# Tuning a minibinder against clostridial thioredoxin

The target is thioredoxin from Clostridia, a small protein that reduces disulfide bonds.

Target sequence: MAIITVTEQNYEAIVLKAERPVLVDFWAPWCGYCRRIAPALEKVAEQREGDLVVAKINADEEPELLRKNGVELLPTLKLFRNGESKGQIVAPGTKAEIDAFIQESLGG

Starting binder, 94 residues: NKLKKYSREELLELIEEKYEENYDLFEALYDEYRKEYDGEEALEFALNVLFQIIFREIYFKYIKNADKESRKVFLELIDEFVEEEVEREFLRRQ

The predicted pose of the binder on its target:
Amino acid sequence: MAIITVTEQNYEAIVLKAERPVLVDFWAPWCGYCRRIAPALEKVAEQREGDLVVAKINADEEPELLRKNGVELLPTLKLFRNGESKGQIVAPGTKAEIDAFIQESLGG
Amino acid sequence: NKLKKYSREELLELIEEKYEENYDLFEALYDEYRKEYDGEEALEFALNVLFQIIFREIYFKYIKNADKESRKVFLELIDEFVEEEVEREFLRRQ
Repeated sequence: MAIITVTEQNYEAIVLKAERPVLVDFWAPWCGYCRRIAPALEKVAEQREGDLVVAKINADEEPELLRKNGVELLPTLKLFRNGESKGQIVAPGTKAEIDAFIQESLGG
Repeated sequence: NKLKKYSREELLELIEEKYEENYDLFEALYDEYRKEYDGEEALEFALNVLFQIIFREIYFKYIKNADKESRKVFLELIDEFVEEEVEREFLRRQ
């Protein structure tokens, strides 16, 4: 499944009212660490098709969504379930870190 | 419409200039993060802040209105610069 682009207009439907958990990547085109983990996120989206939605929010285009979510550093990944943030991880560097974050957030 | 063009050399000079201008801030951030995090984590966080400052500024001032090739070169330089400087700063602290 492709990573879904989220904006203020579809945030409620895609993230808050989703039937499945949503992993949200807050990123920007100029963000080097964001670019470093992009391949890992593509793999997660592919491997988790059917049980996890992966979405991304462009920080330059959606400053209010970053403010609402308290995001200051990029990349920040947040996991949403049933409309609530279940955790966040700032600047993960590897797929293993992302996988562990997902497991911990969904296990709680 | 004509978008601005930048050579790889011009973009690298901009990146290096901004890196040097902000290096003292990076070191101060590293020292602050070391109060809560180990050396590797503190370094990663401090470099992340440094890279956000310099790449965001260059992007909005120059790259946002640059042609496709210049933008591609800038992103390639980001990838190379991040990899090289993360390793260099780790080695400096061995």

The site centres on target Trp30 and Tyr33. Around them the target offers nonpolar Pro29, Leu73, Leu74 and Val90, along with charged Arg35, Arg36 and Asp60. The binder meets this surface with helices 2 and 3.

All structures and binding changes here are computed rather than measured. Every mutation is in the binder, and each mutant is built from and compared with the running best, initially the starting design.

## Mutant 1

Incorporating Phe51→Leu, Leu75→Met, Ile78→Met and Val82→Ser is predicted to reduce affinity sharply. Binder Phe51 and Val82 originally rest against target Tyr33, Leu75 against target Arg35, and Ile78 against target Trp30. The mutant has no reliable placement, perhaps because smaller or more flexible side chains cover the two rings poorly.

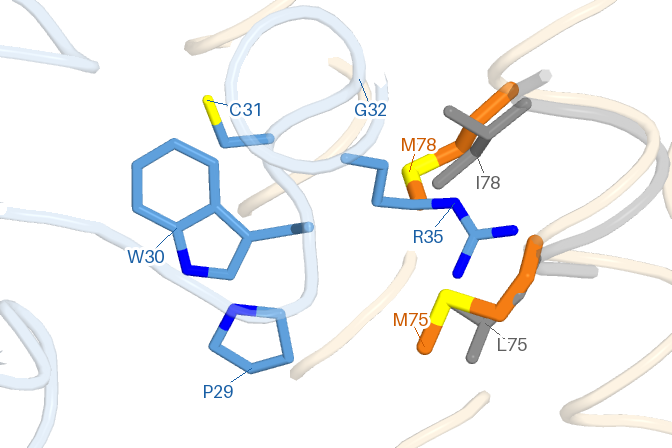
Ile78→Met and Leu75→Met near target Trp30 and Arg35, with old side chains gray, new ones orange and target residues blue. Only one of the repeated predictions is pictured each time, with dashes for its possible hydrogen bonds; only those that persist from model to model count as bonds in the text.

## Mutant 2

With Asn48→Trp and Gln52→Trp, predicted binding deteriorates greatly relative to the running best. Both original helix 2 amides hydrogen-bond to the backbone of target Leu74. No convincing complex emerges, and bulky indoles probably cannot reproduce those bonds in the same space.

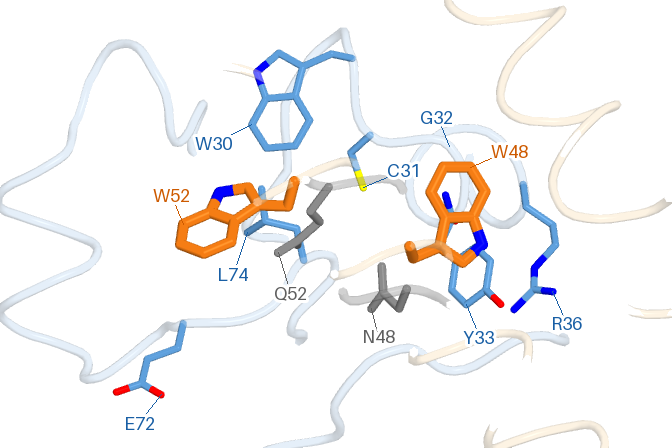
Gln52→Trp and Asn48→Trp, overlaid on the earlier pose, near target Trp30, Tyr33 and Leu74.

## Mutant 3

The Glu44→Ala, Asn48→Asp, Arg56→Glu and Leu75→Met variant, modelled with the target, is seemingly a far weaker binder. Its position is uncertain. Alanine cannot keep binder Glu44's salt bridge to target Arg36, aspartate lacks asparagine's hydrogen-bond donor, and position 56 reverses charge beside target Trp30. Any of these could contribute.

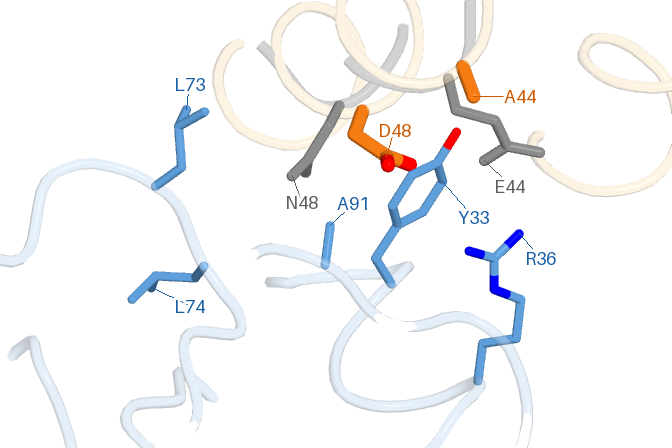
Asn48→Asp and Glu44→Ala, overlaid on the earlier pose, near target Tyr33, Arg36 and Leu74.

## Mutant 4

Introducing Asn48→Val, Tyr59→Leu, Ile78→Tyr and Val86→Thr is expected to cut affinity substantially. Valine's side chain cannot hydrogen-bond to target Leu74, and leucine removes the ring lying against target Pro29 and Trp30. Without a dependable bound structure, these remain possible causes only.

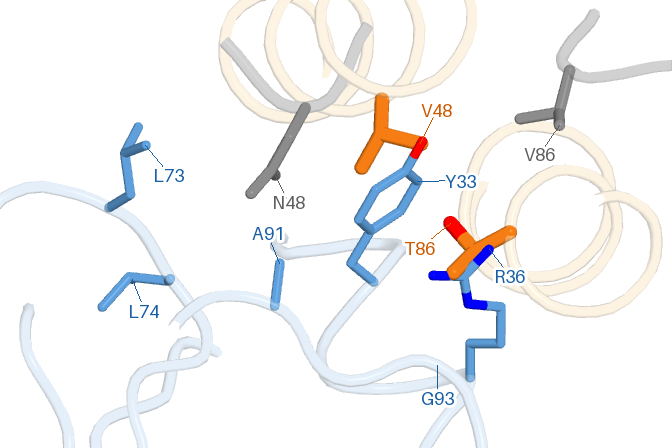
Asn48→Val and Val86→Thr, overlaid on the earlier pose, near target Tyr33, Arg36 and Leu74.

## Mutant 5

With Glu44→Ile, Phe45→Tyr, Leu75→Phe and Val86→Glu, predicted binding improves on the running best. Position 44 gives up hydrogen bonding to target Tyr33 and a salt bridge to target Arg36, but Glu86 supplies both from helix 3, where valine only grazed that tyrosine. Binder Tyr45 sits more firmly on target Val90, and Phe75 reaches target Pro29 as well as Arg35.

The relocated carboxylate may preserve the polar contacts while the rings extend the packing, though no single mutation can be credited. All four carry forward.

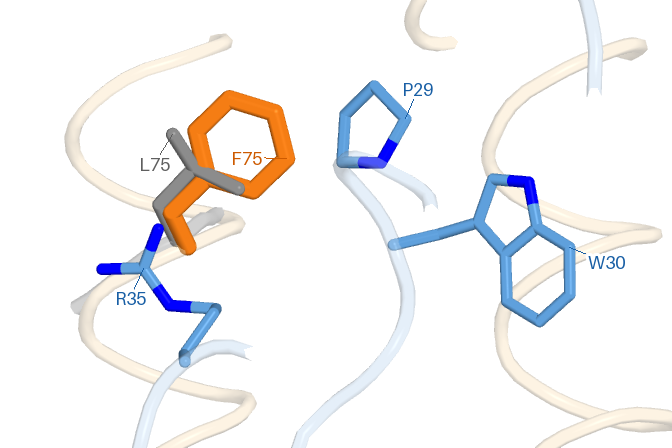
Leu75→Phe beside target Pro29, Trp30 and Arg35.

## Mutant 6

Modelled in complex, the Ile44→Tyr, Gln52→Trp, Val82→Thr and Glu86→Asn variant appears to bind much more weakly. It finds no trustworthy docking arrangement. Neutral asparagine cannot form the salt bridge to target Arg36, and tryptophan may be too large beside target Trp30 and Leu73.

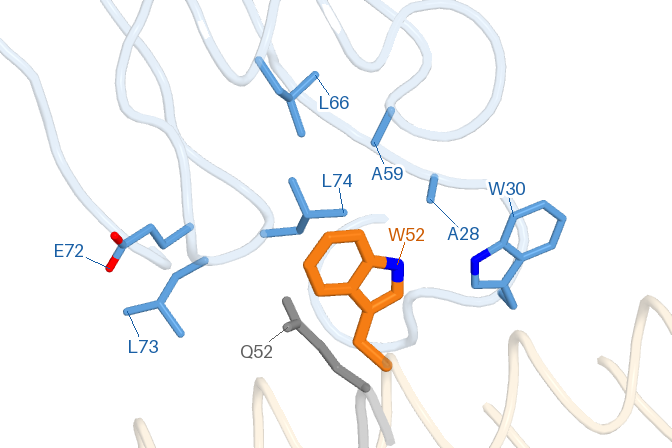
Gln52→Trp with target Trp30, Leu73 and Leu74.

## Mutant 7

Incorporating Tyr45→Trp, Gln52→Glu, Tyr59→Ala and Ile78→Ala is predicted to lower affinity markedly. Binder Tyr59 and Ile78 both touch target Trp30, so trimming them to methyl groups plausibly uncovers its ring. The new contacts cannot be assigned reliably.

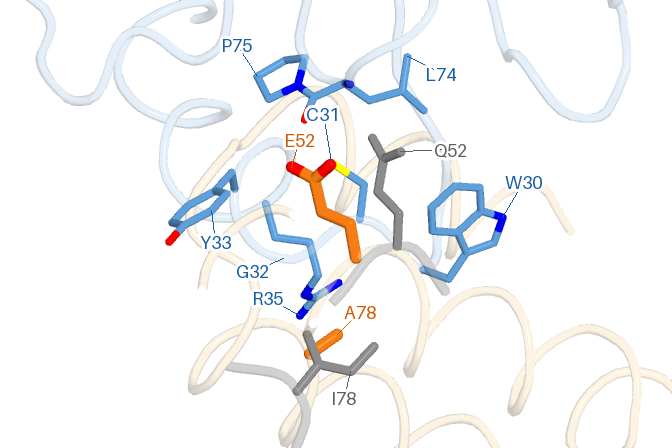
Gln52→Glu and Ile78→Ala, overlaid on the earlier pose, near target Trp30, Tyr33 and Leu74.

## Mutant 8

For Gln52→Ser with Val73→Ile, computed binding improves relative to the running best. Serine still touches target Trp30 but loses glutamine's contact with target Leu73 and its bond to target Leu74. Binder Phe75 also slips off target Pro29, while position 73 has no lasting contact before or after. These losses do not explain the gain. Both mutations are kept.

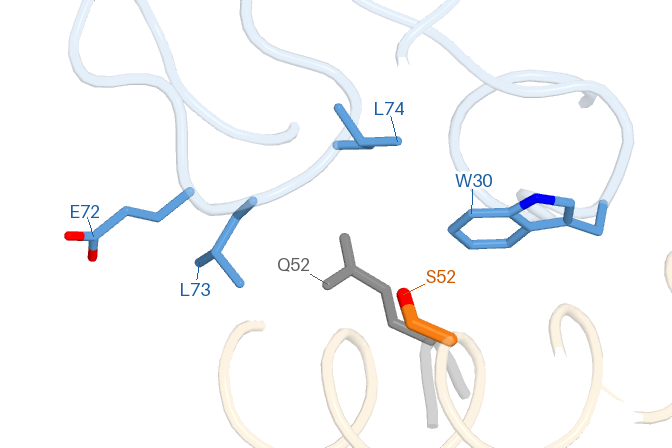
Gln52→Ser beside target Trp30, Leu73 and Leu74.

## Mutant 9

The Leu29→Ile, Phe51→Gln, Phe75→Glu and Glu84→Asp variant is, as modelled, a far weaker binder. Binder positions 29 and 84 have no steady target partner beforehand. Likelier causes are the polar replacements for the rings against target Tyr33 and Arg35, although the mutant's placement is unresolved.

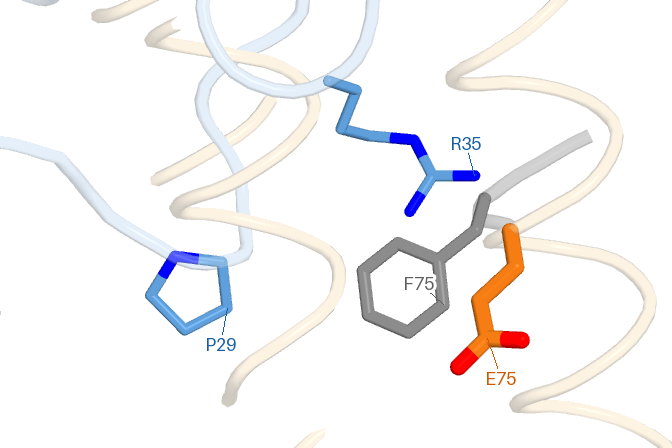
Phe75→Glu, overlaid on the earlier pose, near target Pro29 and Arg35.

## Mutant 10

Introducing Tyr45→Pro, Leu47→Met, Phe60→Tyr and Glu86→Trp is expected to reduce affinity greatly. Binder Tyr60 gains a hydrogen bond to target Asp60 and contact with target Trp30. However, positions 45, 47 and 86 disengage, taking away the salt bridge to target Arg36, and binder Phe51 and Ile78 lose their packing too. Proline may distort helix 2, and the local gain seems outweighed by the wider losses.

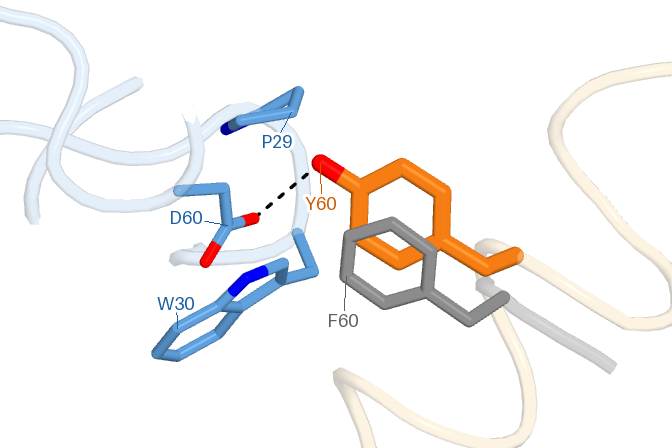
Phe60→Tyr beside target Pro29, Trp30 and Asp60.

## Mutant 11

With Ala28→Lys, Leu29→Ala and Lys68→Glu, predicted binding improves over the running best. The first two lie in helix 1 and the third in helix 3, and none holds a target contact before or after. Contacts offer no explanation, though an effect on the binder's own fold is possible. All three carry forward.

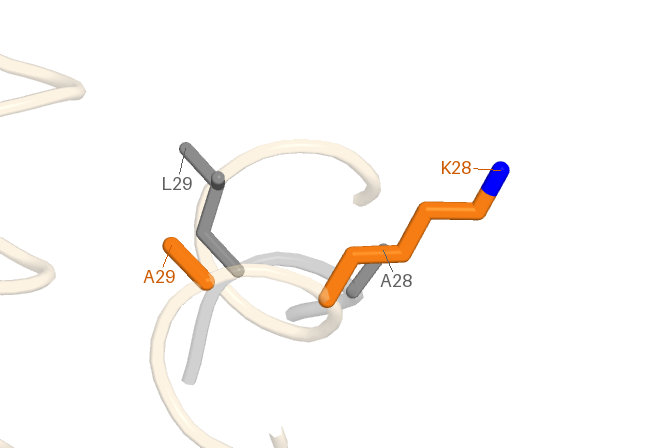
Ala28→Lys and Leu29→Ala, with no target residue close enough to draw.

## Mutant 12

The Ile53→Val, Ile54→Val and Ile78→Val variant, modelled with the target, seems to bind about as well as before. Positions 53 and 54 stay out of steady contact, while the shorter Val78 only brushes target Trp30 and Gly32. Looser packing appears tolerable in this combination, but the running best is unchanged.

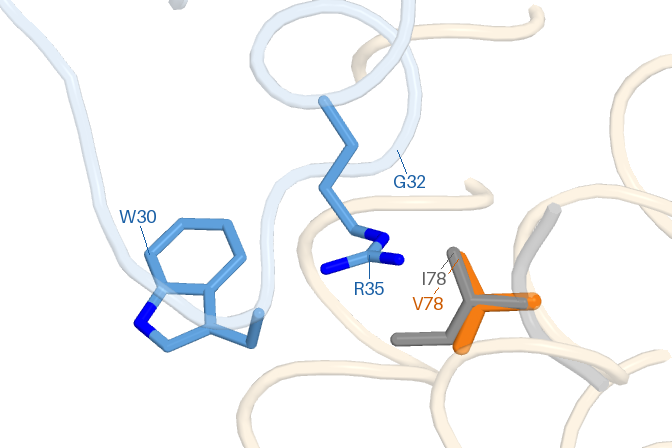
Ile78→Val beside target Trp30, Gly32 and Arg35.

## Mutant 13

Incorporating Ser52→Ala, Phe55→Ile, Tyr59→Trp and Asp79→Ile is predicted to weaken affinity severely. The first three reshape the surface against target Trp30, and the last removes the charge paired with target Arg35. Either change could explain why no credible complex forms.

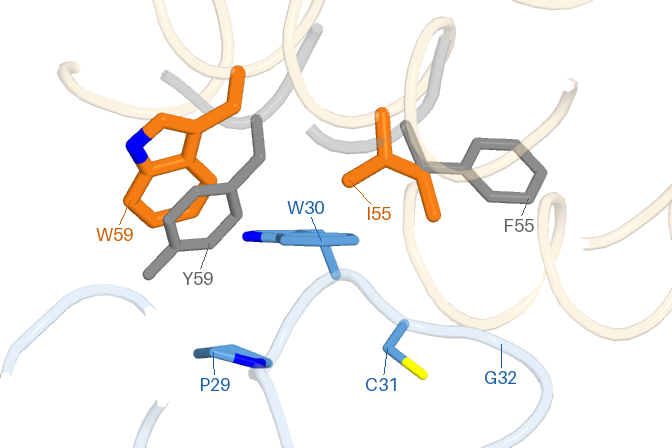
Tyr59→Trp and Phe55→Ile, overlaid on the earlier pose, near target Pro29 and Trp30.

## Mutant 14

For Tyr45→Phe, Phe75→Ile, Val82→Lys and Glu86→Tyr, computed binding falls far below the running best. The bound geometry is uncertain. Lysine puts a charge where valine meets target Tyr33, and Tyr86 cannot form the salt bridge to target Arg36. A more positive helix 3 probably suits this arginine-bearing patch poorly.

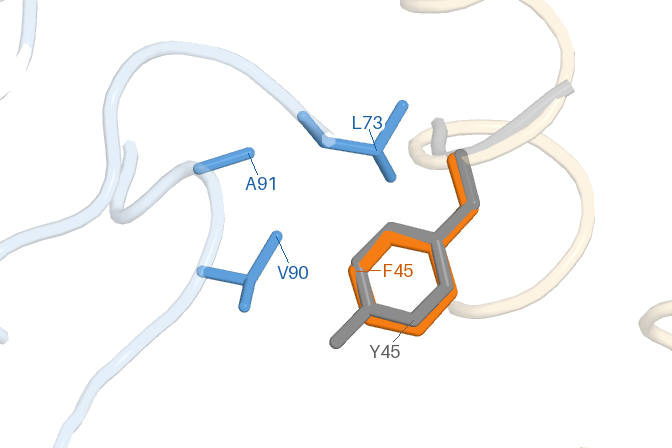
Tyr45→Phe, overlaid on the earlier pose, near target Leu73, Val90 and Ala91.

## Mutant 15

Modelled in complex, the Lys2→Glu and Ile78→Val variant is seemingly a much weaker binder. It has no dependable placement. Val78 is tolerated in mutant 12, which points toward Lys2→Glu or the combination. Yet binder Lys2 sits in a loop without a regular target partner, so the contacts leave this result unexplained.

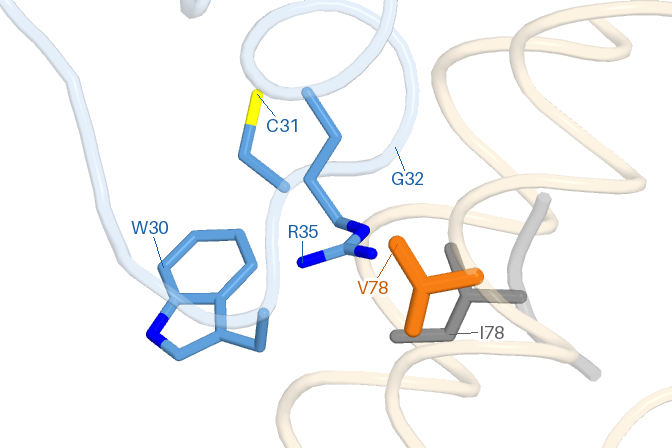
Ile78→Val, overlaid on the earlier pose, near target Trp30, Gly32 and Arg35.

## Mutant 16

Introducing Tyr45→His and Val82→Ala is expected to reduce affinity sharply. Histidine keeps contact with target Val90 but loses target Leu73, which binder Val49 now touches. Alanine retains target Tyr33 and adds target Gly32 and a backbone hydrogen bond with target Arg36. Meanwhile, binder Phe51, Phe55 and Tyr59 come away from target Tyr33, Trp30 and Pro29 respectively, suggesting a shift that sacrifices central aromatic packing.

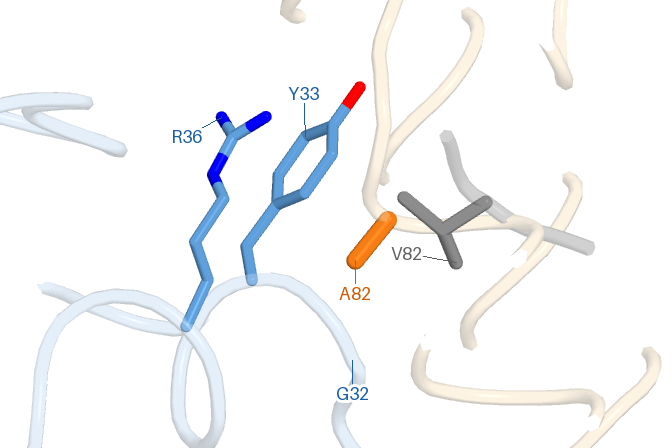
Val82→Ala beside target Gly32, Tyr33 and Arg36.

## What this target wants

The best design is mutant 11, predicted to bind far better than the start, with a confidently modelled interface. It carries Ala28→Lys, Leu29→Ala, Glu44→Ile, Phe45→Tyr, Gln52→Ser, Lys68→Glu, Val73→Ile, Leu75→Phe and Val86→Glu.

Final sequence: NKLKKYSREELLELIEEKYEENYDLFEKAYDEYRKEYDGEEALIYALNVLFSIIFREIYFKYIKNADEESRKIFFELIDEFVEEEEEREFLRRQ

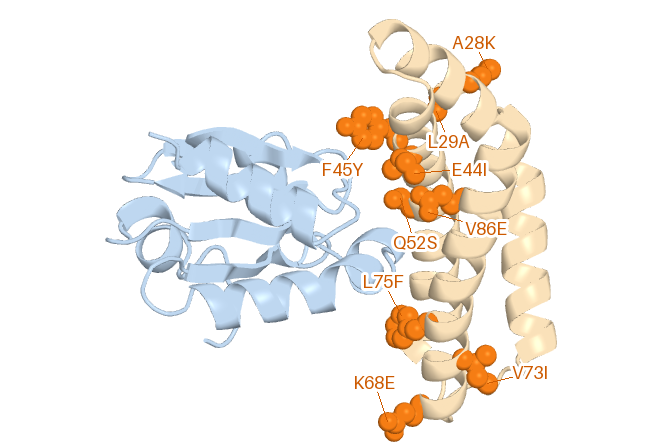
The final complex, with the target pale blue, the binder pale orange and side chains that differ from the start as orange spheres.

Every mutant combines mutations, so preferences at single positions are inferences. The predictions favor aromatic and aliphatic cover for the target's two rings: binder Phe55, Tyr59 and Ile78, with small Ser52, around target Trp30, and binder Phe51 and Val82 against target Tyr33. Rings also suit the edges, with binder Tyr45 on target Leu73 and Val90, and binder Phe75 on target Pro29 and Arg35.

They also favor matched polar partners. Binder Asn48 offers an amide to the backbone of target Leu74, acidic Asp79 and Glu86 pair with target Arg35 and Arg36, and binder Arg56 pairs with target Asp60, which binder Phe60 also touches.

The predictions disfavor combinations that replace Asn48, put tryptophan at 52 or proline in helix 2, change Val82, strip away the central aromatic rings, or leave the target's arginines without acidic partners.